# Side-chain swaps in a minibinder for an ArsR family regulator

The target was a bacterial ArsR family transcriptional regulator.

Target sequence: MELDKLYKCLCDLQRLRILNLLKHGPLCVCHLQEILDETQVKTSKQLQYMKKLGFVSASREGIWMVYSLPAPSHPLLLANLSCLLDNTEEYPCFAEDLKKRSAILQRFADNRAECPQVVYQSSG

Starting binder sequence: GKTPIEYTEETIREFEARRARVRALLRKRPGRKRRARLRKELREARAMIRLFKRFLRVLKEEAAAQ

Every structure and binding effect described here was computed, and none was measured.

## The binder's two helices

The first design changed threonine 8 to tryptophan in the binder's first helix, where Thr8 had no consistent contact with the target. All told, the variant was predicted to bind more weakly than the starting binder, which remained the incumbent. No reliable bound arrangement emerged, so the cause was uncertain, although the bulky indole may have needed more room than this position offered.

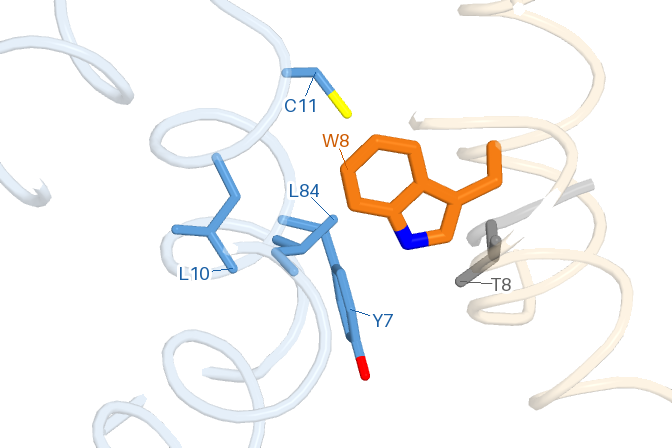
Threonine 8 to tryptophan, with the old side chain in gray, the new one in orange, and target Tyr7, Leu10, Cys11 and Leu84 in blue. Here and below, any dashes link polar atoms that lie close in one sampled model; only those that persist from model to model count as bonds in the text.

Farther along that helix, phenylalanine 15 to leucine replaced another residue without a lasting target contact. Predicted binding was about level with the incumbent, and the swap was set aside. Leu15 found no partner either, suggesting that the aromatic ring was dispensable here. New contacts of binder Pro4 with target Leu3 and binder Met48 with target Asp12 brought no evident benefit.

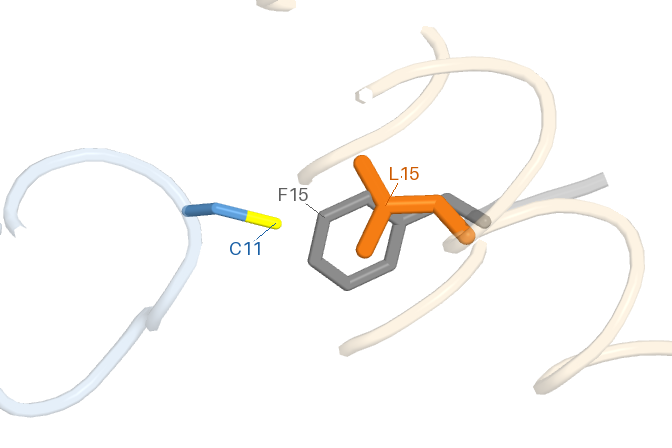
Phenylalanine 15 to leucine, shown with target Cys11.

In the second helix, phenylalanine 55 to isoleucine removed a ring that rested against target Cys83 and Leu84. The swap seemed to diminish modelled affinity, so Phe55 stayed. The variant could not be placed on the target with confidence. A shorter, branched side chain perhaps could not cover the surface that the flat ring had, despite also being hydrophobic.

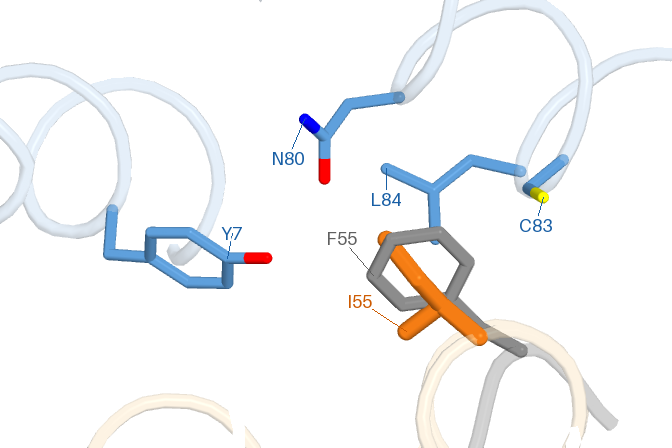
Phenylalanine 55 to isoleucine, with target Tyr7, Asn80, Cys83 and Leu84.

Next door, arginine 54 to methionine replaced a residue that formed a salt bridge with target Asp86 and a hydrogen bond to the backbone of target Cys83. For predicted binding, this was detrimental, and Arg54 was kept. The complex was left poorly defined. Methionine is long and flexible like arginine, so the missing charge and hydrogen-bond donors were the likely cause.

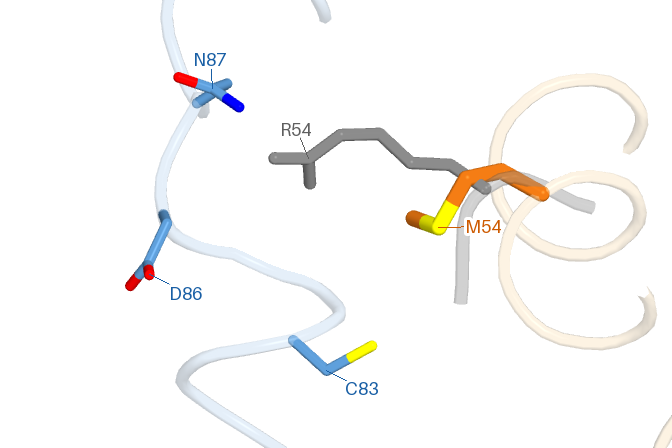
Arginine 54 to methionine, with target Cys83, Asp86 and Asn87.

Back in the first helix, glutamate 10 to leucine removed a charge that had no regular partner on the target. The swap seemed not to matter for computed binding and was not adopted. Leu10 did not engage the target either, so its added hydrophobic surface presumably had nothing to bury itself against.

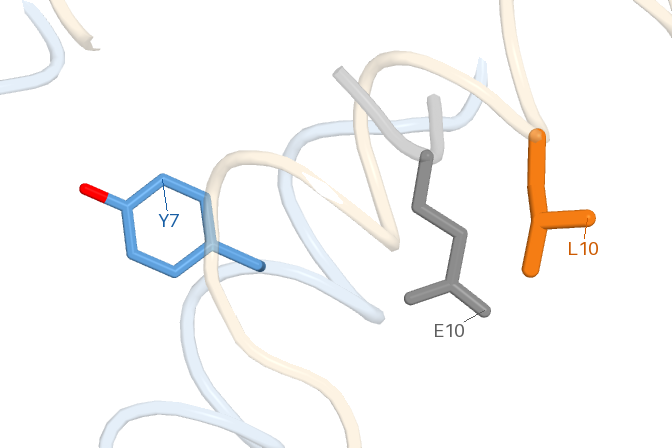
Glutamate 10 to leucine, shown with target Tyr7.

Arginine 54 to isoleucine again altered the binder's link to target Asp86 and the Cys83 backbone. Taken alone, this variant looked likely to bind less tightly than the incumbent in the prediction, and it was dropped. It yielded no trustworthy complex, but isoleucine can form neither of arginine's polar interactions, which suggested the same explanation as for methionine.

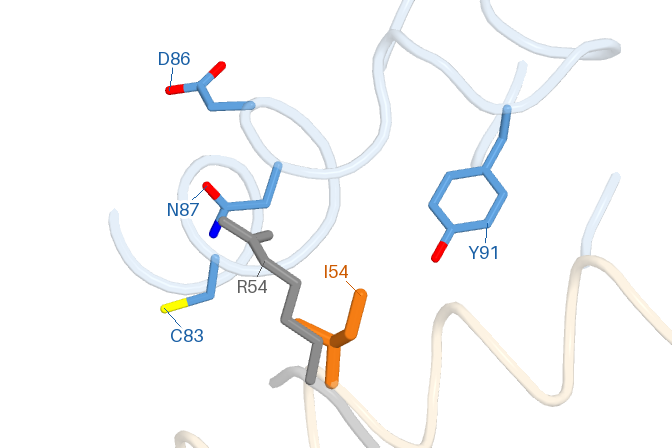
Arginine 54 to isoleucine, with target Cys83, Asp86, Asn87 and Tyr91.

## Around target Tyr7 and Leu84

Proline 4 to alanine changed the beginning of the first helix, where Pro4 made no persistent target contact. Overall, the variant was predicted to bind more strongly, and it became the incumbent. Ala4 only grazed target Leu3 and Tyr7. Elsewhere, binder Thr8 gained a hydrogen bond to target Tyr7, binder Met48 reached target Cys11 and Asp12, and binder Phe52 lost touch with target Leu16. Removing proline's rigid ring may have let the helices settle differently on the target.

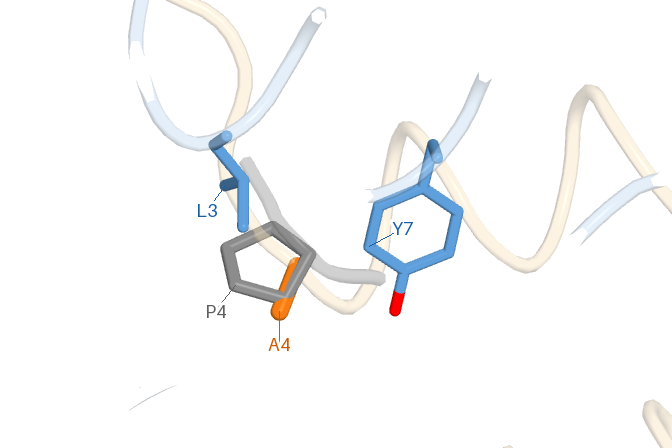
Proline 4 to alanine, with target Leu3 and Tyr7.

With Ala4 in place, phenylalanine 52 to isoleucine altered a second-helix residue lying against target Leu10 and Leu84. Predicted binding fell far below that of the incumbent, so Phe52 stayed. No dependable placement was found. The ring probably filled a hydrophobic space between these leucines that isoleucine could not span.

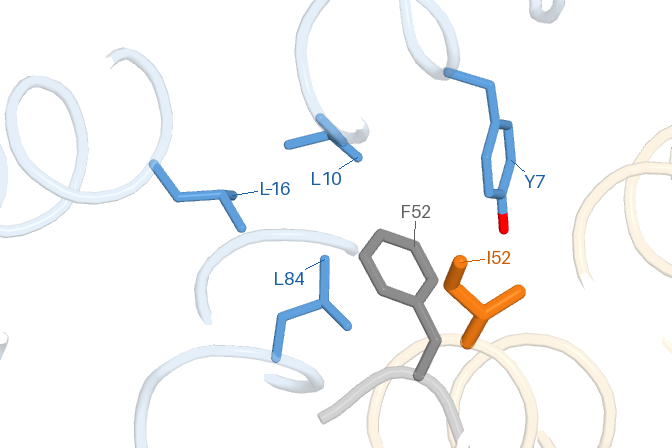
Phenylalanine 52 to isoleucine, with target Tyr7, Leu10, Leu16 and Leu84.

Threonine 8 to glutamine replaced the side chain that now formed a hydrogen bond with target Tyr7. The swap appeared to diminish computed affinity sharply and was discarded. Gln8 lay against that tyrosine without the hydrogen bond. Its longer, more flexible chain may have fitted poorly where compact threonine had sat.

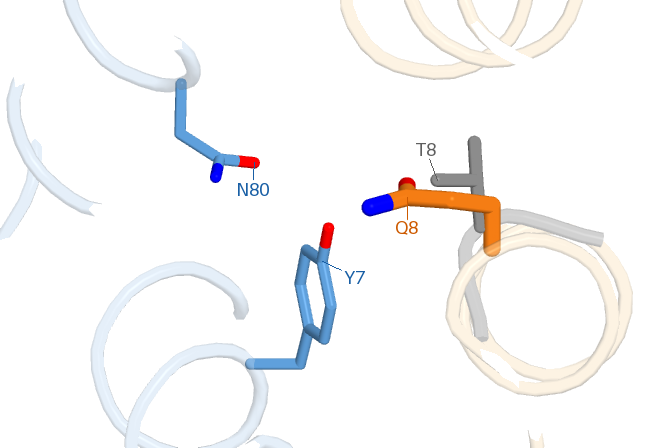
Threonine 8 to glutamine, with target Tyr7 and Asn80.

Arginine 54 to phenylalanine put an aromatic ring in place of the salt-bridge partner of target Asp86. For modelled binding, this was highly detrimental, and the incumbent stood. The bound arrangement was again uncertain. Flexible, branched and aromatic hydrophobes had now all fallen short, pointing to a need for arginine's charged tip.

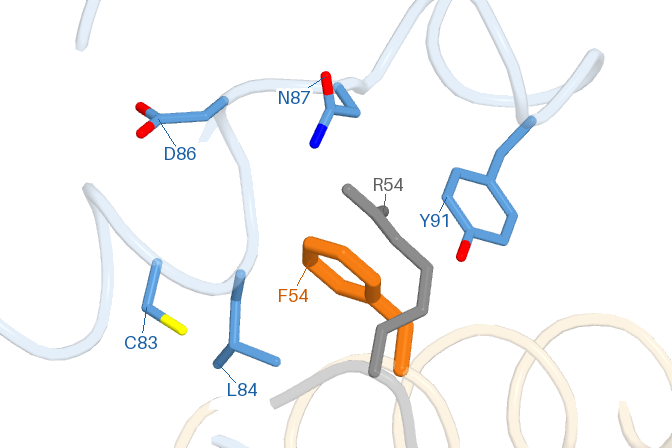
Arginine 54 to phenylalanine, with target Cys83, Leu84, Asp86, Asn87 and Tyr91.

## Along the target's N-terminal helix

The next design changed the binder's own tyrosine 7 to histidine. That tyrosine touched target Leu3, Asp4 and Tyr7 and formed a hydrogen bond with Asp4. The swap seemed to hurt predicted binding and was rejected. His7 contacted target Tyr7 and Lys8, while binder Arg54 gained a hydrogen bond to the backbone of target Leu84. The smaller ring apparently lacked the reach to hold target Leu3 and Asp4.

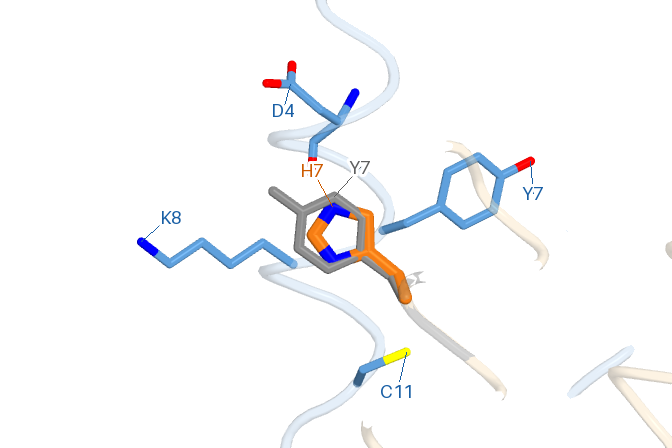
Tyrosine 7 to histidine, with the old binder overlaid on the new pose and target Asp4, Tyr7, Lys8 and Cys11 drawn.

Threonine 11 to isoleucine changed a binder residue sitting against target Cys11. On its own, the swap was predicted to give tighter binding than the incumbent, and it was carried forward with Ala4. Ile11 kept the Cys11 contact and binder Phe52 regained target Leu16, although binder Thr8 lost its hydrogen bond to target Tyr7. Isoleucine retains threonine's branching at the beta carbon but lacks the hydroxyl, which plausibly suited the largely nonpolar cysteine.

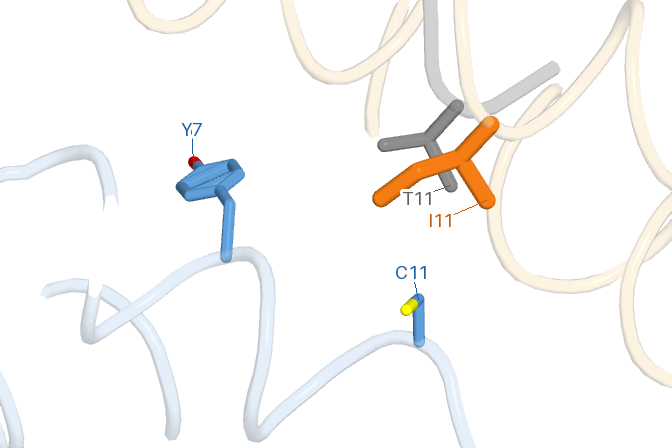
Threonine 11 to isoleucine, with target Tyr7 and Cys11.

Threonine 8 to valine followed, at a point when Thr8 only brushed target Tyr7. In all, the variant was computed to bind more strongly, and Val8 joined Ala4 and Ile11 in the incumbent. Valine made fuller contact with the tyrosine. Exchanging a hydroxyl that no longer bonded to the target for a methyl group probably improved packing with little change in shape.

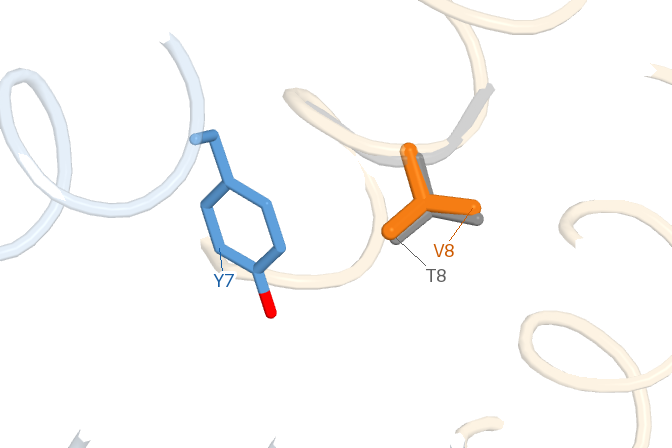
Threonine 8 to valine, shown with target Tyr7.

## The patches at target Tyr91 and Cys11

In the second helix, alanine 47 to phenylalanine enlarged a residue in glancing contact with target Tyr91. Predicted binding was down steeply against the incumbent, so Ala47 remained. Phe47 met target Tyr91 and Phe94, and binder Arg54 gained a hydrogen bond to the target Cys83 backbone. However, binder Arg50 lost its contact with target Tyr91, and binder Tyr7 its hydrogen bond to target Asp4. The new ring may have displaced interactions worth more than those it made.

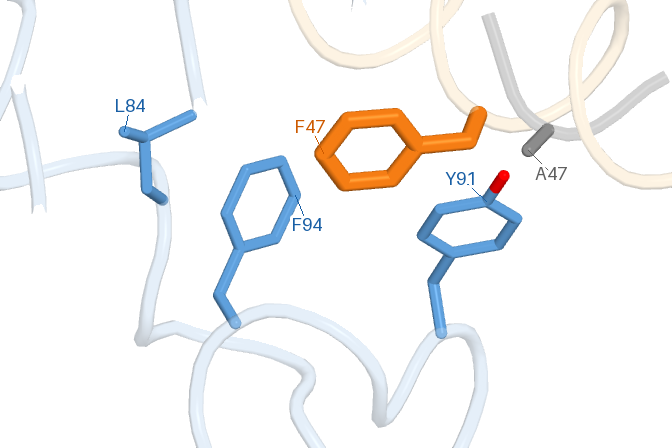
Alanine 47 to phenylalanine, with target Leu84, Tyr91 and Phe94.

Isoleucine 11 to leucine moved the branch point of a side chain that by now touched target Tyr7 and Cys11. For expected binding, the swap was strongly detrimental, and Ile11 was retained. Leu11 had the same partners, and binder Arg54 added a hydrogen bond to the target Cys83 backbone, so the contacts did not explain the loss. A preference for a beta-branched shape was one possibility.

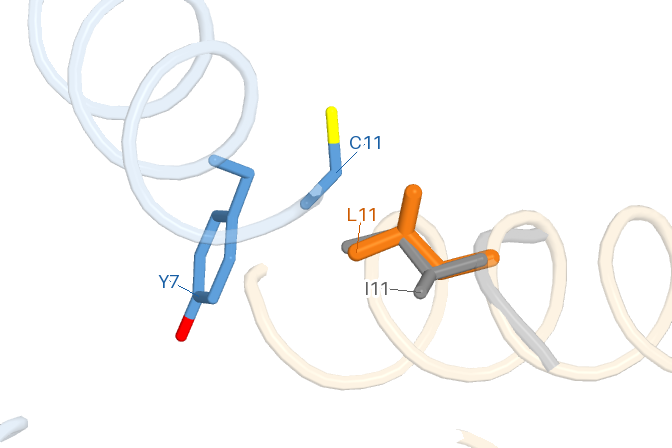
Isoleucine 11 to leucine, with target Tyr7 and Cys11.

## The far end of the binder's second helix

Valine 58 to arginine lengthened a residue that only skimmed target Cys83. The swap seemed to make little difference to predicted binding, and Val58 stayed. Arg58 lay along target Cys83 and formed a salt bridge with Asp86. The cost of ordering and desolvating a long charged side chain may have cancelled that gain.

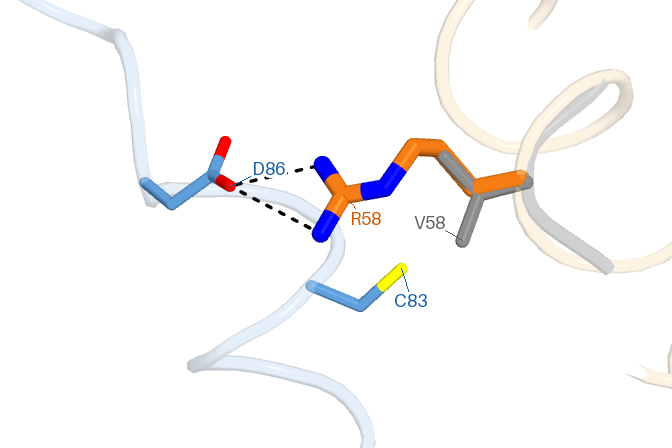
Valine 58 to arginine, with target Cys83 and Asp86.

One turn farther on, glutamate 62 to tryptophan replaced another residue in faint contact with target Cys83. Modelled binding appeared largely indifferent to the swap, which was not kept. Trp62 reached target His74 and Leu76, and contacts shifted elsewhere. Among them, binder Ala47 gained target Tyr91 and binder Phe52 gained target Cys11, while binder Tyr7 lost target Leu3 and its hydrogen bond to Asp4. Gains and losses may have balanced.

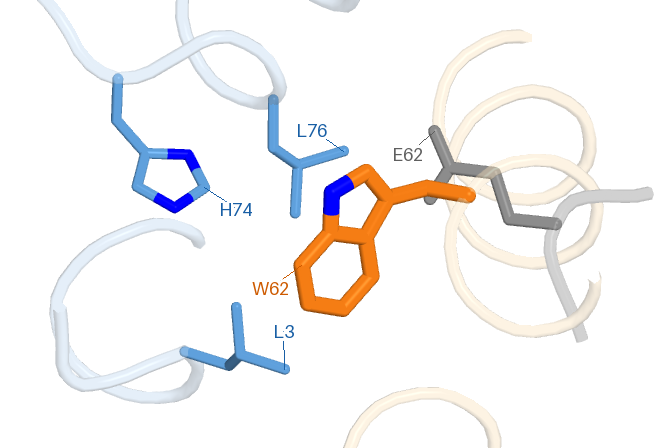
Glutamate 62 to tryptophan, with the old binder overlaid on the new pose and target Leu3, His74 and Leu76 drawn.

## Facing target Tyr7 and Cys11

Valine 8 to glutamine put an amide where valine had rested on target Tyr7. Taken alone, the variant was expected to bind far less tightly than the incumbent, so Val8 remained. Gln8 both touched the tyrosine and formed a hydrogen bond with it. Since glutamine had now fared badly with and without that bond, compact shape probably mattered more here.

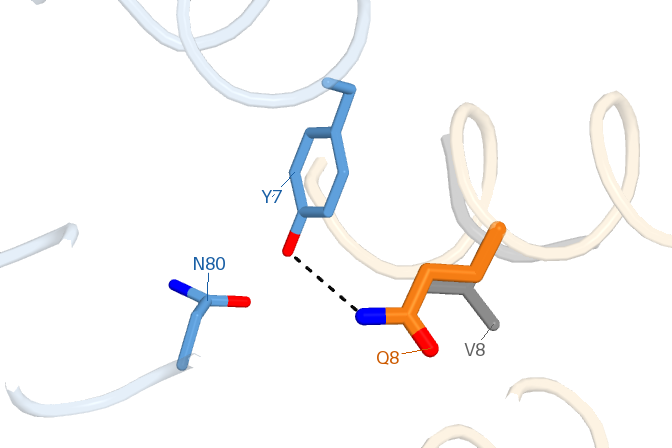
Valine 8 to glutamine, with target Tyr7 and Asn80.

Isoleucine 11 to methionine placed an unbranched chain where isoleucine met target Tyr7 and Cys11. All told, the variant was predicted to bind much more weakly and was discarded. Met11 held only Cys11, and binder Val8 lost target Tyr7. Binder Tyr7 gave up target Leu3 and the Asp4 hydrogen bond while gaining target Lys8, and binder Phe52 picked up target Cys11. As with leucine, the result suggested that hydrophobicity could not substitute for isoleucine's shape.

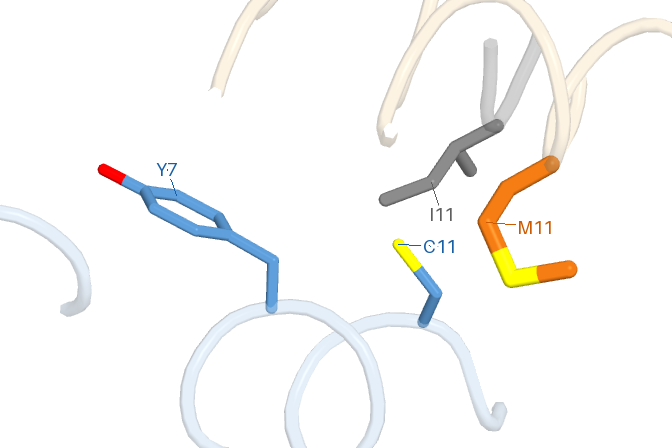
Isoleucine 11 to methionine, with target Tyr7 and Cys11.

## The whole interface

The best design combined proline 4 to alanine, threonine 8 to valine and threonine 11 to isoleucine. It gave a confidently modelled complex and was predicted to bind far better than the starting binder.

Final binder sequence: GKTAIEYVEEIIREFEARRARVRALLRKRPGRKRRARLRKELREARAMIRLFKRFLRVLKEEAAAQ

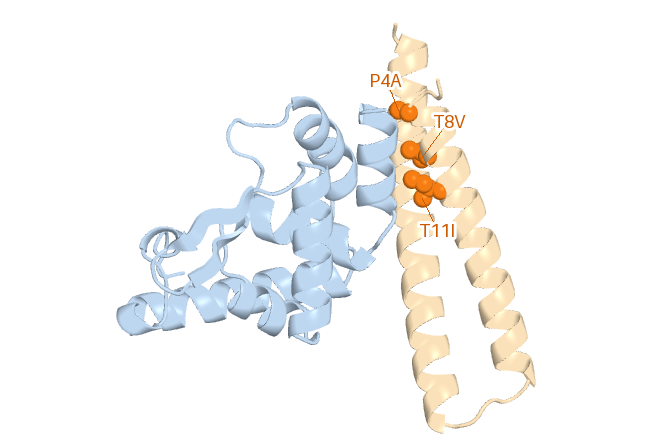
The final complex, with the target in pale blue, the binder in pale orange and the side chains that differ from the start as orange spheres.

On the binder's first helix, the predictions favored compact nonpolar side chains against target Tyr7 and Cys11: alanine at position 4, and beta-branched valine and isoleucine at 8 and 11. Position 7 did better with tyrosine, which reached target Asp4 for a hydrogen bond.

On the second helix, they favored phenylalanines at 52 and 55 around target Leu84, and arginine at 54 opposite target Asp86. Binder Glu44 and Met48 also contacted target Leu13, and binder Arg50 and Leu51 met target Tyr91, although these positions were never varied.

Swaps at binder positions 10, 15, 58 and 62 offered no clear predicted gain. The predictions argued against histidine at 7, long or bulky residues at 8, leucine or methionine at 11, phenylalanine at 47, isoleucine at 52 or 55, and hydrophobic replacements for Arg54.